The target is a nuclear transport factor 2 family protein from the Terrabacteria group.

Target sequence: MSLLADHVRRFNEGVRTGDFSTMAAAFTEDAEMHFEGVPAGPFLGRDAIEAAYREQPPDDEVEIIGSEERDGVVIARYAWRRDNGRKAGEMRLYPRNRHIRKLVVTFE

Starting nanobody, numbered sequentially along the chain: QVQLQESGGGLVQAGGSLRLSCAASGRTVSIRSMGWFRQAPGKEREFVAAILWNAGIANYADSVKGRFTISRDNAKNTVYLQMNSLKPEDTAVYYCAASSRVLKDDDADYWGQGTQVTVSS

This is the structural model for those sequences.
Amino acid sequence: MSLLADHVRRFNEGVRTGDFSTMAAAFTEDAEMHFEGVPAGPFLGRDAIEAAYREQPPDDEVEIIGSEERDGVVIARYAWRRDNGRKAGEMRLYPRNRHIRKLVVTFE
Amino acid sequence: QVQLQESGGGLVQAGGSLRLSCAASGRTVSIRSMGWFRQAPGKEREFVAAILWNAGIANYADSVKGRFTISRDNAKNTVYLQMNSLKPEDTAVYYCAASSRVLKDDDADYWGQGTQVTVSS
């Protein structure tokens, strides 16, 4: 199971349940989350990442509409599920072992 | 085309609270962000707060951080601005704005008519 697929599954579980702790646990303790295209973040550290999602939870699940790996970075295009495949942006996932060291999310 | 209708403005004493609402109608499927700007007499219109429609990520002007909260109800195509600890300096016409992109600066696709907020000392 890929780190990307696991992240998306955990994100979507968080949207359904309101509990993002399992998603956050897949990040390294010193992980960074960066947003491009919005003046928000970055969120530094696992606890700050979980708090950001708990305080401002997304209103929809996402699906991956395409992905590739380049120089050890997973680059995925995503769409909000209710938008029927309309691209919402990209995720750039930087792994460290079985954890996420850095995640960059863009918004179009 | 999208129509935006503000409500909730009024007169309030300093330290008080108001809640603004903005309902969107029309071709709303294209909206990716909504937010609020304000314009005081003799000043340029300034950004107050915005929220991404699906992601729910909010951002605020420094002058309102900790006092104002933006939220949304996607089922009603409505955004809210909860304004607490109001100051006379918050007196302005507040405009709802919507965009097919992330709202930043004074660059929105659609604007409401504006609603007056007056904070008396």

All structures and outcomes here come from computed predictions, not from measurements.

## Candidate 1

What does R32E/A55V do to the starting design?

It comes out far behind in the prediction, with no reliable placement on the target. Binder R32, in CDR1, hydrogen-bonds to the backbone of target K87 and E108. Glutamate cannot donate those bonds, though valine might also crowd target W80 and F107.

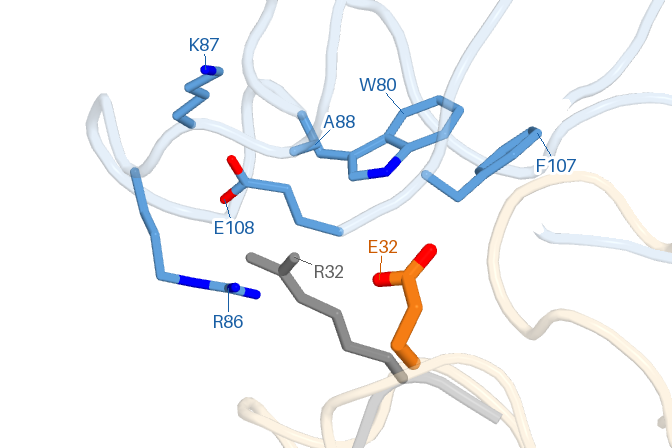
R32E near target K87 and E108, with the old side chain gray, the new orange and target residues blue. Here and below, any dashes link polar atoms that lie close in one sampled model; the text follows the consensus of the predictions, so the two can differ.

## Candidate 2

How does N54R/A55M/A58T fare in CDR2?

It is expected to enhance affinity and becomes the running best. Arginine keeps the backbone hydrogen bond to target D59 and adds salt bridges to D59 and D83. Methionine extends alanine's contacts with target W80 and F107 to F35, Y53 and P58, while threonine only grazes the target. Charge pairing and fuller hydrophobic packing may both contribute.

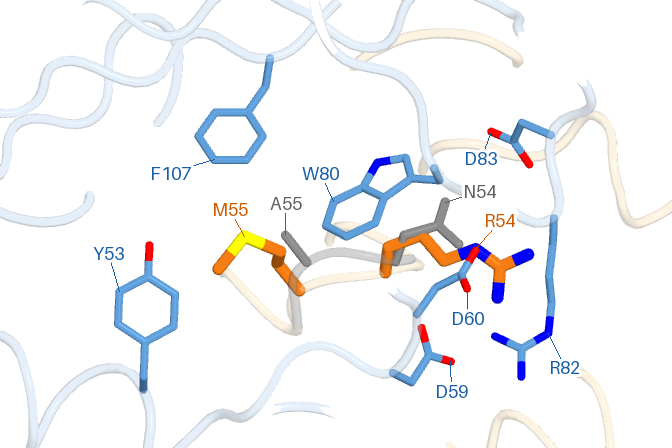
N54R/A55M among target Y53, D59, W80 and D83.

## Candidate 3

Does S30F/R32K/T58V help or hurt?

It is expected to hurt. Lysine keeps a bond to target E108 but loses arginine's salt bridge to D83 and its bonds to the R86 and K87 backbone. Binder position 30 also releases target R86. New contacts with target Q56 apparently cannot compensate.

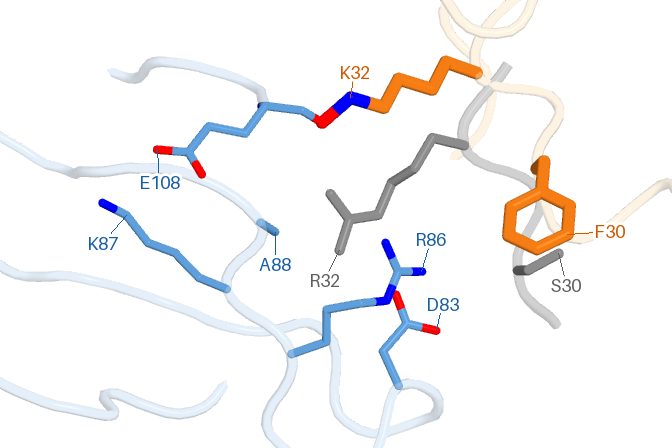
S30F/R32K near target D83, R86 and E108.

## Candidate 4

What follows from V29Y/L52P/R54Y/V102H?

Predicted affinity drops sharply, and no trustworthy complex emerges. Tyrosine lacks the charge that pairs binder R54 with target D59 and D83, and proline may distort CDR2 where leucine rests against target V38 and F107.

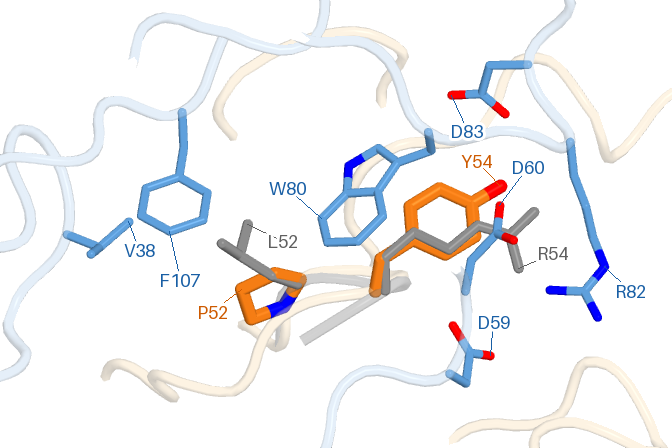
L52P/R54Y laid onto the earlier pose, near target V38, D59 and F107.

## Candidate 5

Where does V29E/R54Y/I57V/V102K land?

It comes out behind in the prediction. The binder repositions, and its Y54 settles among target aromatics, including F35 and W80, hydrogen-bonding to Y53. That packing may not repay the lost salt bridges. The shorter binder V57 also loses target F107.

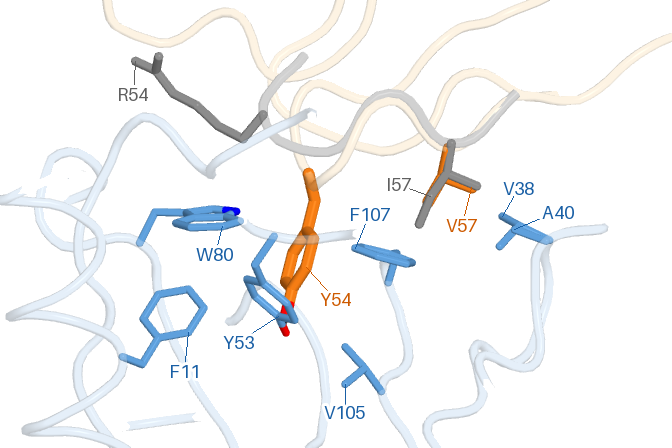
R54Y/I57V near target Y53, W80 and F107, with the old binder laid onto the new pose.

## Candidate 6

What is the effect of W53I/R101F?

Expected affinity is essentially unchanged, so the running best stays. Before and after, binder positions 53 and 101 merely brush target D59 and E108, respectively, which may explain their tolerance. Binder R54 gains a salt bridge to target D60 without evident benefit.

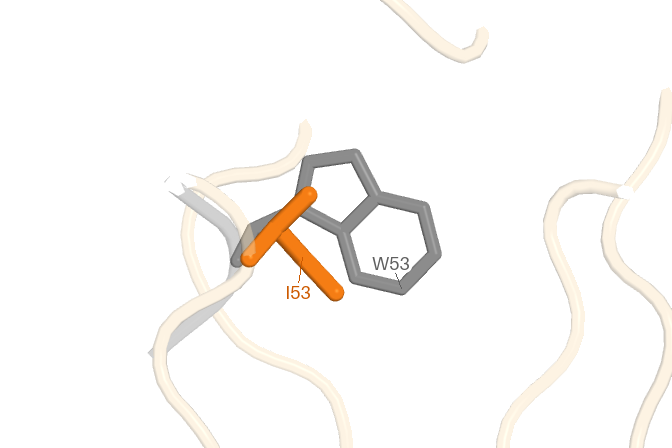
W53I, with no target residue near enough to draw.

## Candidate 7

How does R32I/R54I/M55L compare?

It falls far behind in the prediction, and its placement is uncertain. Both binder arginines form salt bridges with target aspartates, which isoleucine cannot do. Branched leucine may also fit the target's aromatic pocket less well than flexible methionine.

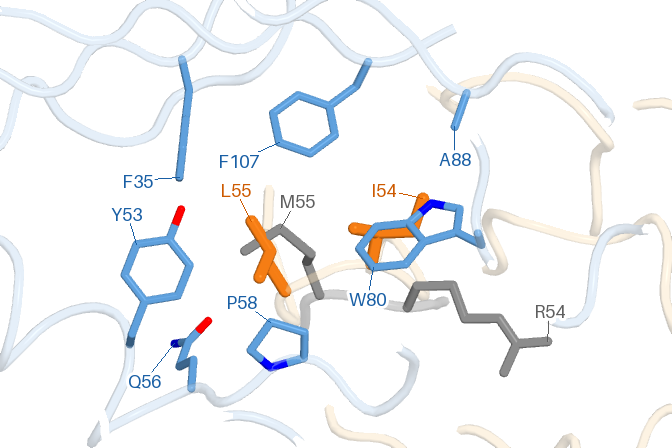
R54I/M55L laid onto the earlier pose, near target F35, Y53 and W80.

## Candidate 8

What happens with V29I/R32K/L52I/I57L?

These substitutions are expected to reduce affinity. Lysine again loses the salt bridge to target D83, while binder position 52 loses target F107 and position 57 trades target V38 for A40. Shape seems to matter even when charge and hydrophobicity are conserved.

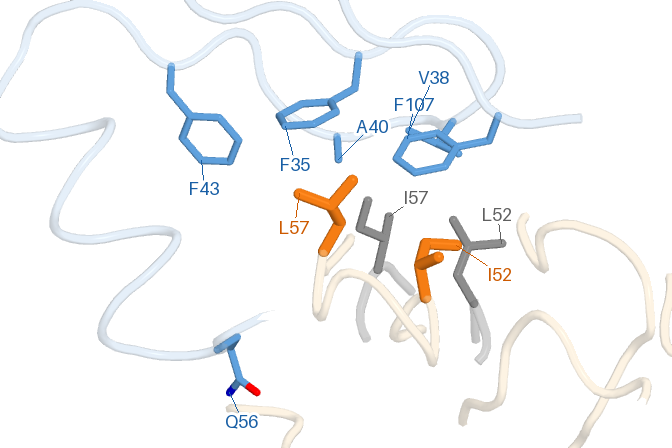
L52I/I57L beside target F35, V38, A40 and F107.

## Candidate 9

Which way does R32H/I57T/S100T move the prediction?

The candidate comes out behind. Histidine gives up arginine's polar network and only skims target E108, and binder position 100 loses its bond to target R86. The smaller, more polar binder T57 keeps target F35 but loses V38 and F107, plausibly weakening the hydrophobic patch.

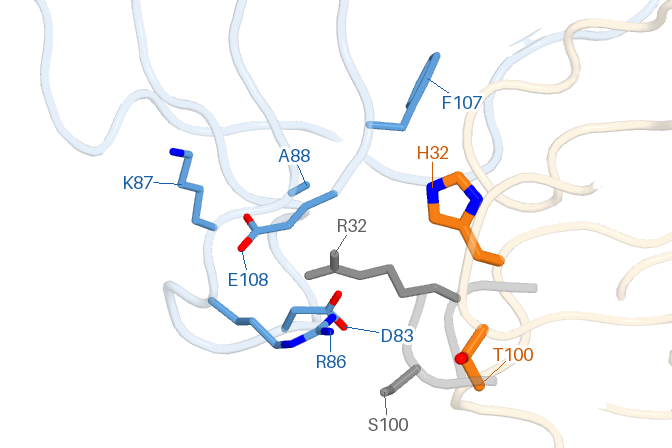
R32H/S100T near target D83, R86 and E108.

## Candidate 10

What about R32F/T58D/R101L?

It is expected to hurt greatly, and no dependable binding mode appears. Binder T58 and R101 make little contact in the running best, so suspicion falls on losing R32's polar bonds, though the substitutions are not tested separately.

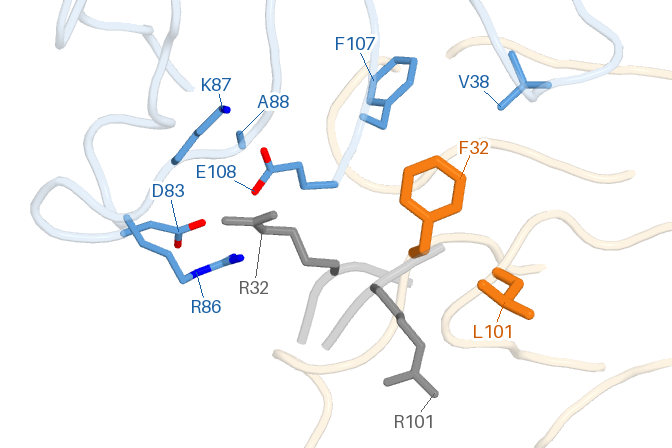
R32F/R101L near target D83, R86 and E108.

## Candidate 11

How does R32H/S33A/N59G/D105L turn out?

It comes out ahead in the prediction, and all four substitutions join the running best. Histidine again sheds arginine's bonds, but the binder settles differently: its framework F47 meets target P39, previously contacted by binder N59, and its R54 adds a salt bridge to target D60. Glycine may make room for this movement. Binder positions 33 and 105 have no lasting target contact, leaving their roles unexplained.

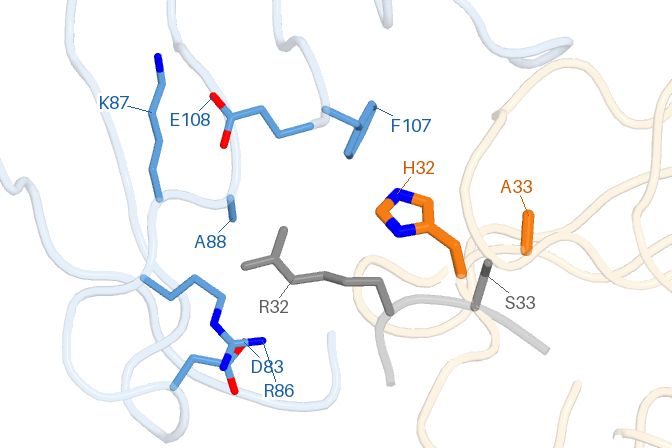
R32H/S33A near target R86, F107 and E108.

## Candidate 12

What comes of H32N/R54T/G56R/L103N?

A large loss of affinity is expected, with no credible docking. Threonine cannot reproduce binder R54's salt bridges to target D59, D60 and D83. Polar asparagine probably also suits target V38 and F107 less well than the CDR3 leucine it replaces.

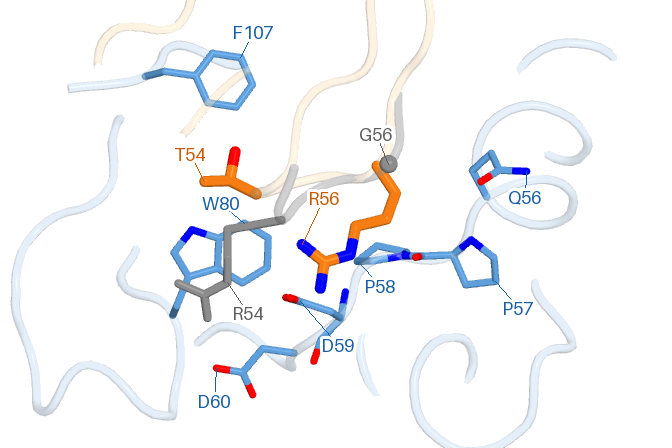
R54T/G56R laid onto the earlier pose, near target Q56, D59 and D60.

## Candidate 13

Is M55W/G56M/I57L/T58D ahead or behind?

It is far behind in the prediction. Tryptophan still occupies the target's aromatic pocket, but binder L57 loses isoleucine's contacts with target F43, A52 and Y53, and binder R54 loses its bridge to target D60. Added bulk may unsettle CDR2, despite new contacts with target Q56.

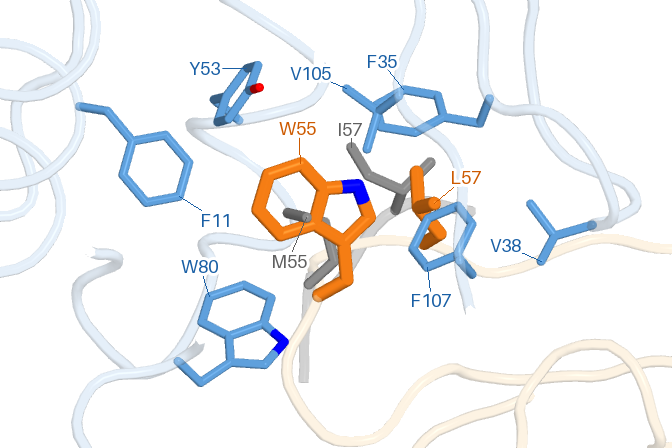
M55W/I57L among target F35, Y53, W80 and F107.

## Candidate 14

What does A50T/M55G/I57P bring?

It is expected to reduce affinity greatly. Glycine forfeits methionine's packing against target F11, Y53, W80 and F107. The emptied pocket is a likely cause, although proline, which keeps most of isoleucine's contacts, could also strain the loop.

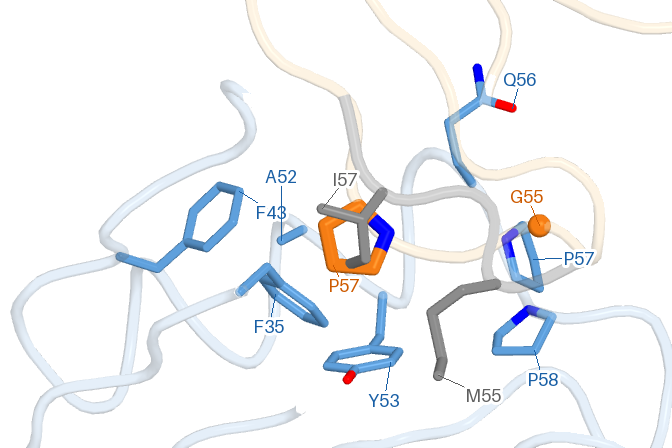
M55G/I57P near target F35, F43 and Y53.

## Candidate 15

How does the design respond to L52I/R54I/G56D/T58S?

It drops far behind in the prediction and cannot be placed reliably. Removing binder R54 while adding aspartate makes CDR2 more negative, probably a poor match for target D59, D60 and D83.

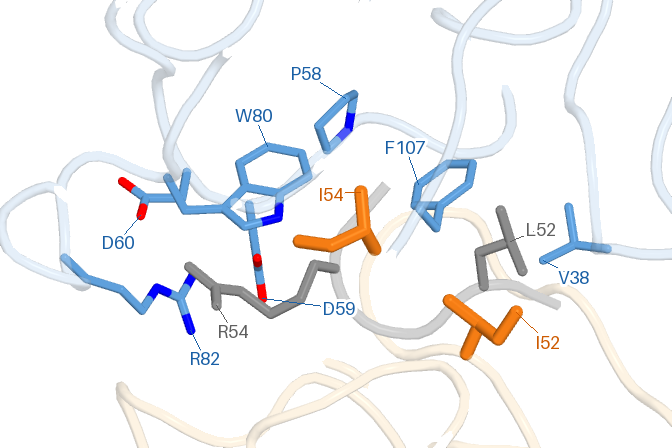
L52I/R54I near target V38, D59 and D60.

## Candidate 16

Where does W53I/D106G stand?

The pair is expected to help and is carried into the running best. Binder position 53 still only brushes target D59, and position 106 makes no sustained contact. Elsewhere, binder M55 trades target Y53 for Y78, and binder V102 reaches target G37. Since W53I is also part of an earlier neutral pair, glycine may be letting CDR3 relax, but the contacts do not settle this.

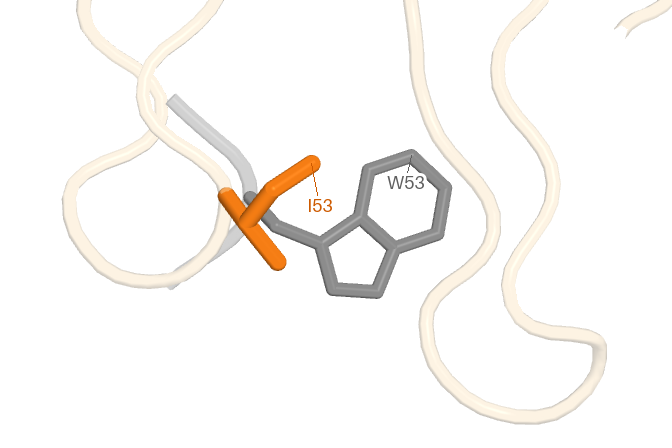
W53I, with no target residue within drawing range.

## Candidate 17

What changes with T58G/L103M?

Predicted affinity declines. The backbone hydrogen bond between binder position 103 and target G37 disappears, and binder H32, A50 and L52 lose contacts too. Methionine has the same backbone as leucine, so altered loop positioning is a plausible explanation.

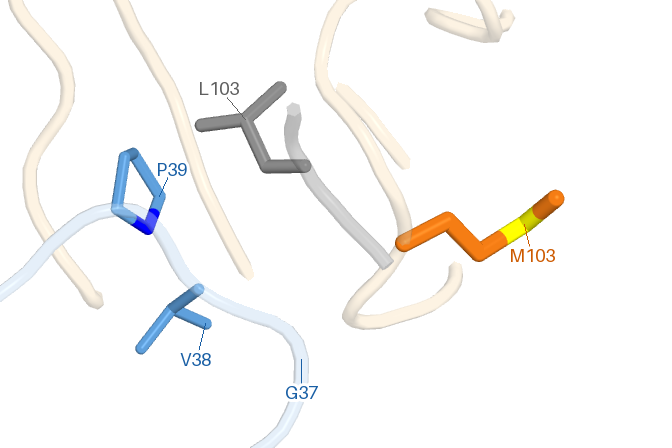
L103M beside target G37, V38 and P39.

## Candidate 18

How does H32L/I57F perform?

It trails the running best by a wide margin in the prediction. Binder H32 by now lies against target F107 and E108 and hydrogen-bonds to the E108 backbone, all of which leucine largely gives up. Phenylalanine keeps isoleucine's partners, so the loss at binder position 32 is the more visible explanation, though crowding remains possible.

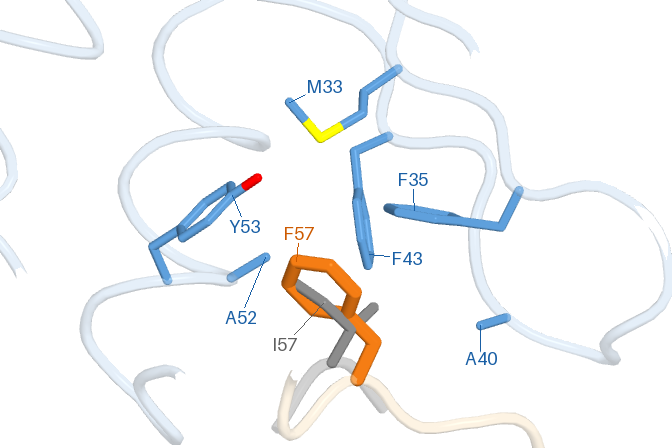
I57F among target F35, F43, A52 and Y53.

## Candidate 19

What results from I53E/G56N/G59M/V102F?

The combination is expected to hurt substantially. Glutamate brings negative charge close to target D59, probably repelling it. Methionine contacts target V38 and P39 as the binder moves and its F47 and A50 lose P39, consistent with glycine having left useful room.

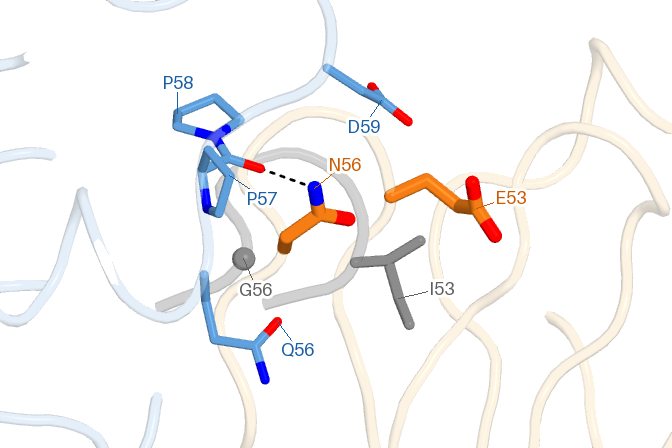
I53E/G56N near target Q56, P57 and D59.

## The overall best

Which design leads at the end?

Candidate 16 does, far ahead of the start in the prediction and with a confidently modelled interface. It carries R32H/S33A/W53I/N54R/A55M/A58T/N59G/D105L/D106G.

Its sequence is: QVQLQESGGGLVQAGGSLRLSCAASGRTVSIHAMGWFRQAPGKEREFVAAILIRMGITGYADSVKGRFTISRDNAKNTVYLQMNSLKPEDTAVYYCAASSRVLKLGDADYWGQGTQVTVSS

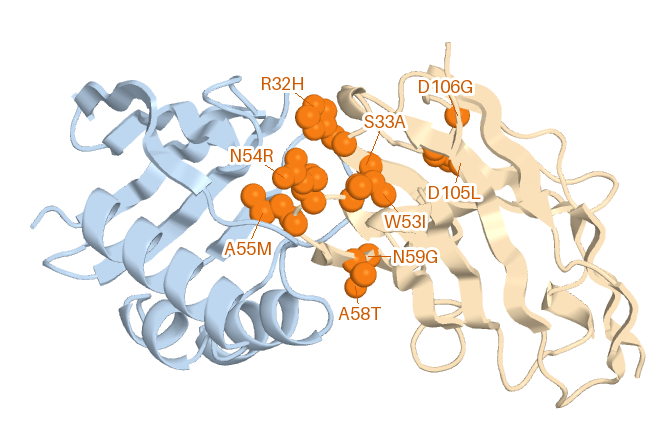
The final complex, with the target pale blue, the binder pale orange and side chains changed from the start as orange spheres.

## What the target wants

What do the predictions favor in a binder?

They favor an interface centred on CDR2, although substitutions always come in groups, so individual preferences are inferred. Arginine at binder position 54 pairs with target D59, D60 and D83. Flexible, hydrophobic methionine at 55 fits against target F35, Y78, W80 and V105. Aliphatic binder L52 and I57 cover the adjoining surface, including target V38, F43 and F107.

Around that core, binder position 32 suits a hydrogen-bond donor facing the target E108 backbone: arginine in the early pose, histidine in the later one. The later pose also favors glycine at binder position 59, near target P39, and a CDR3 backbone that reaches target G37.

The predictions argue against removing binder R54's charge, replacing M55 or G56, reshaping L52 or I57, or putting proline or acidic residues into CDR2. Every candidate with such a substitution comes out behind.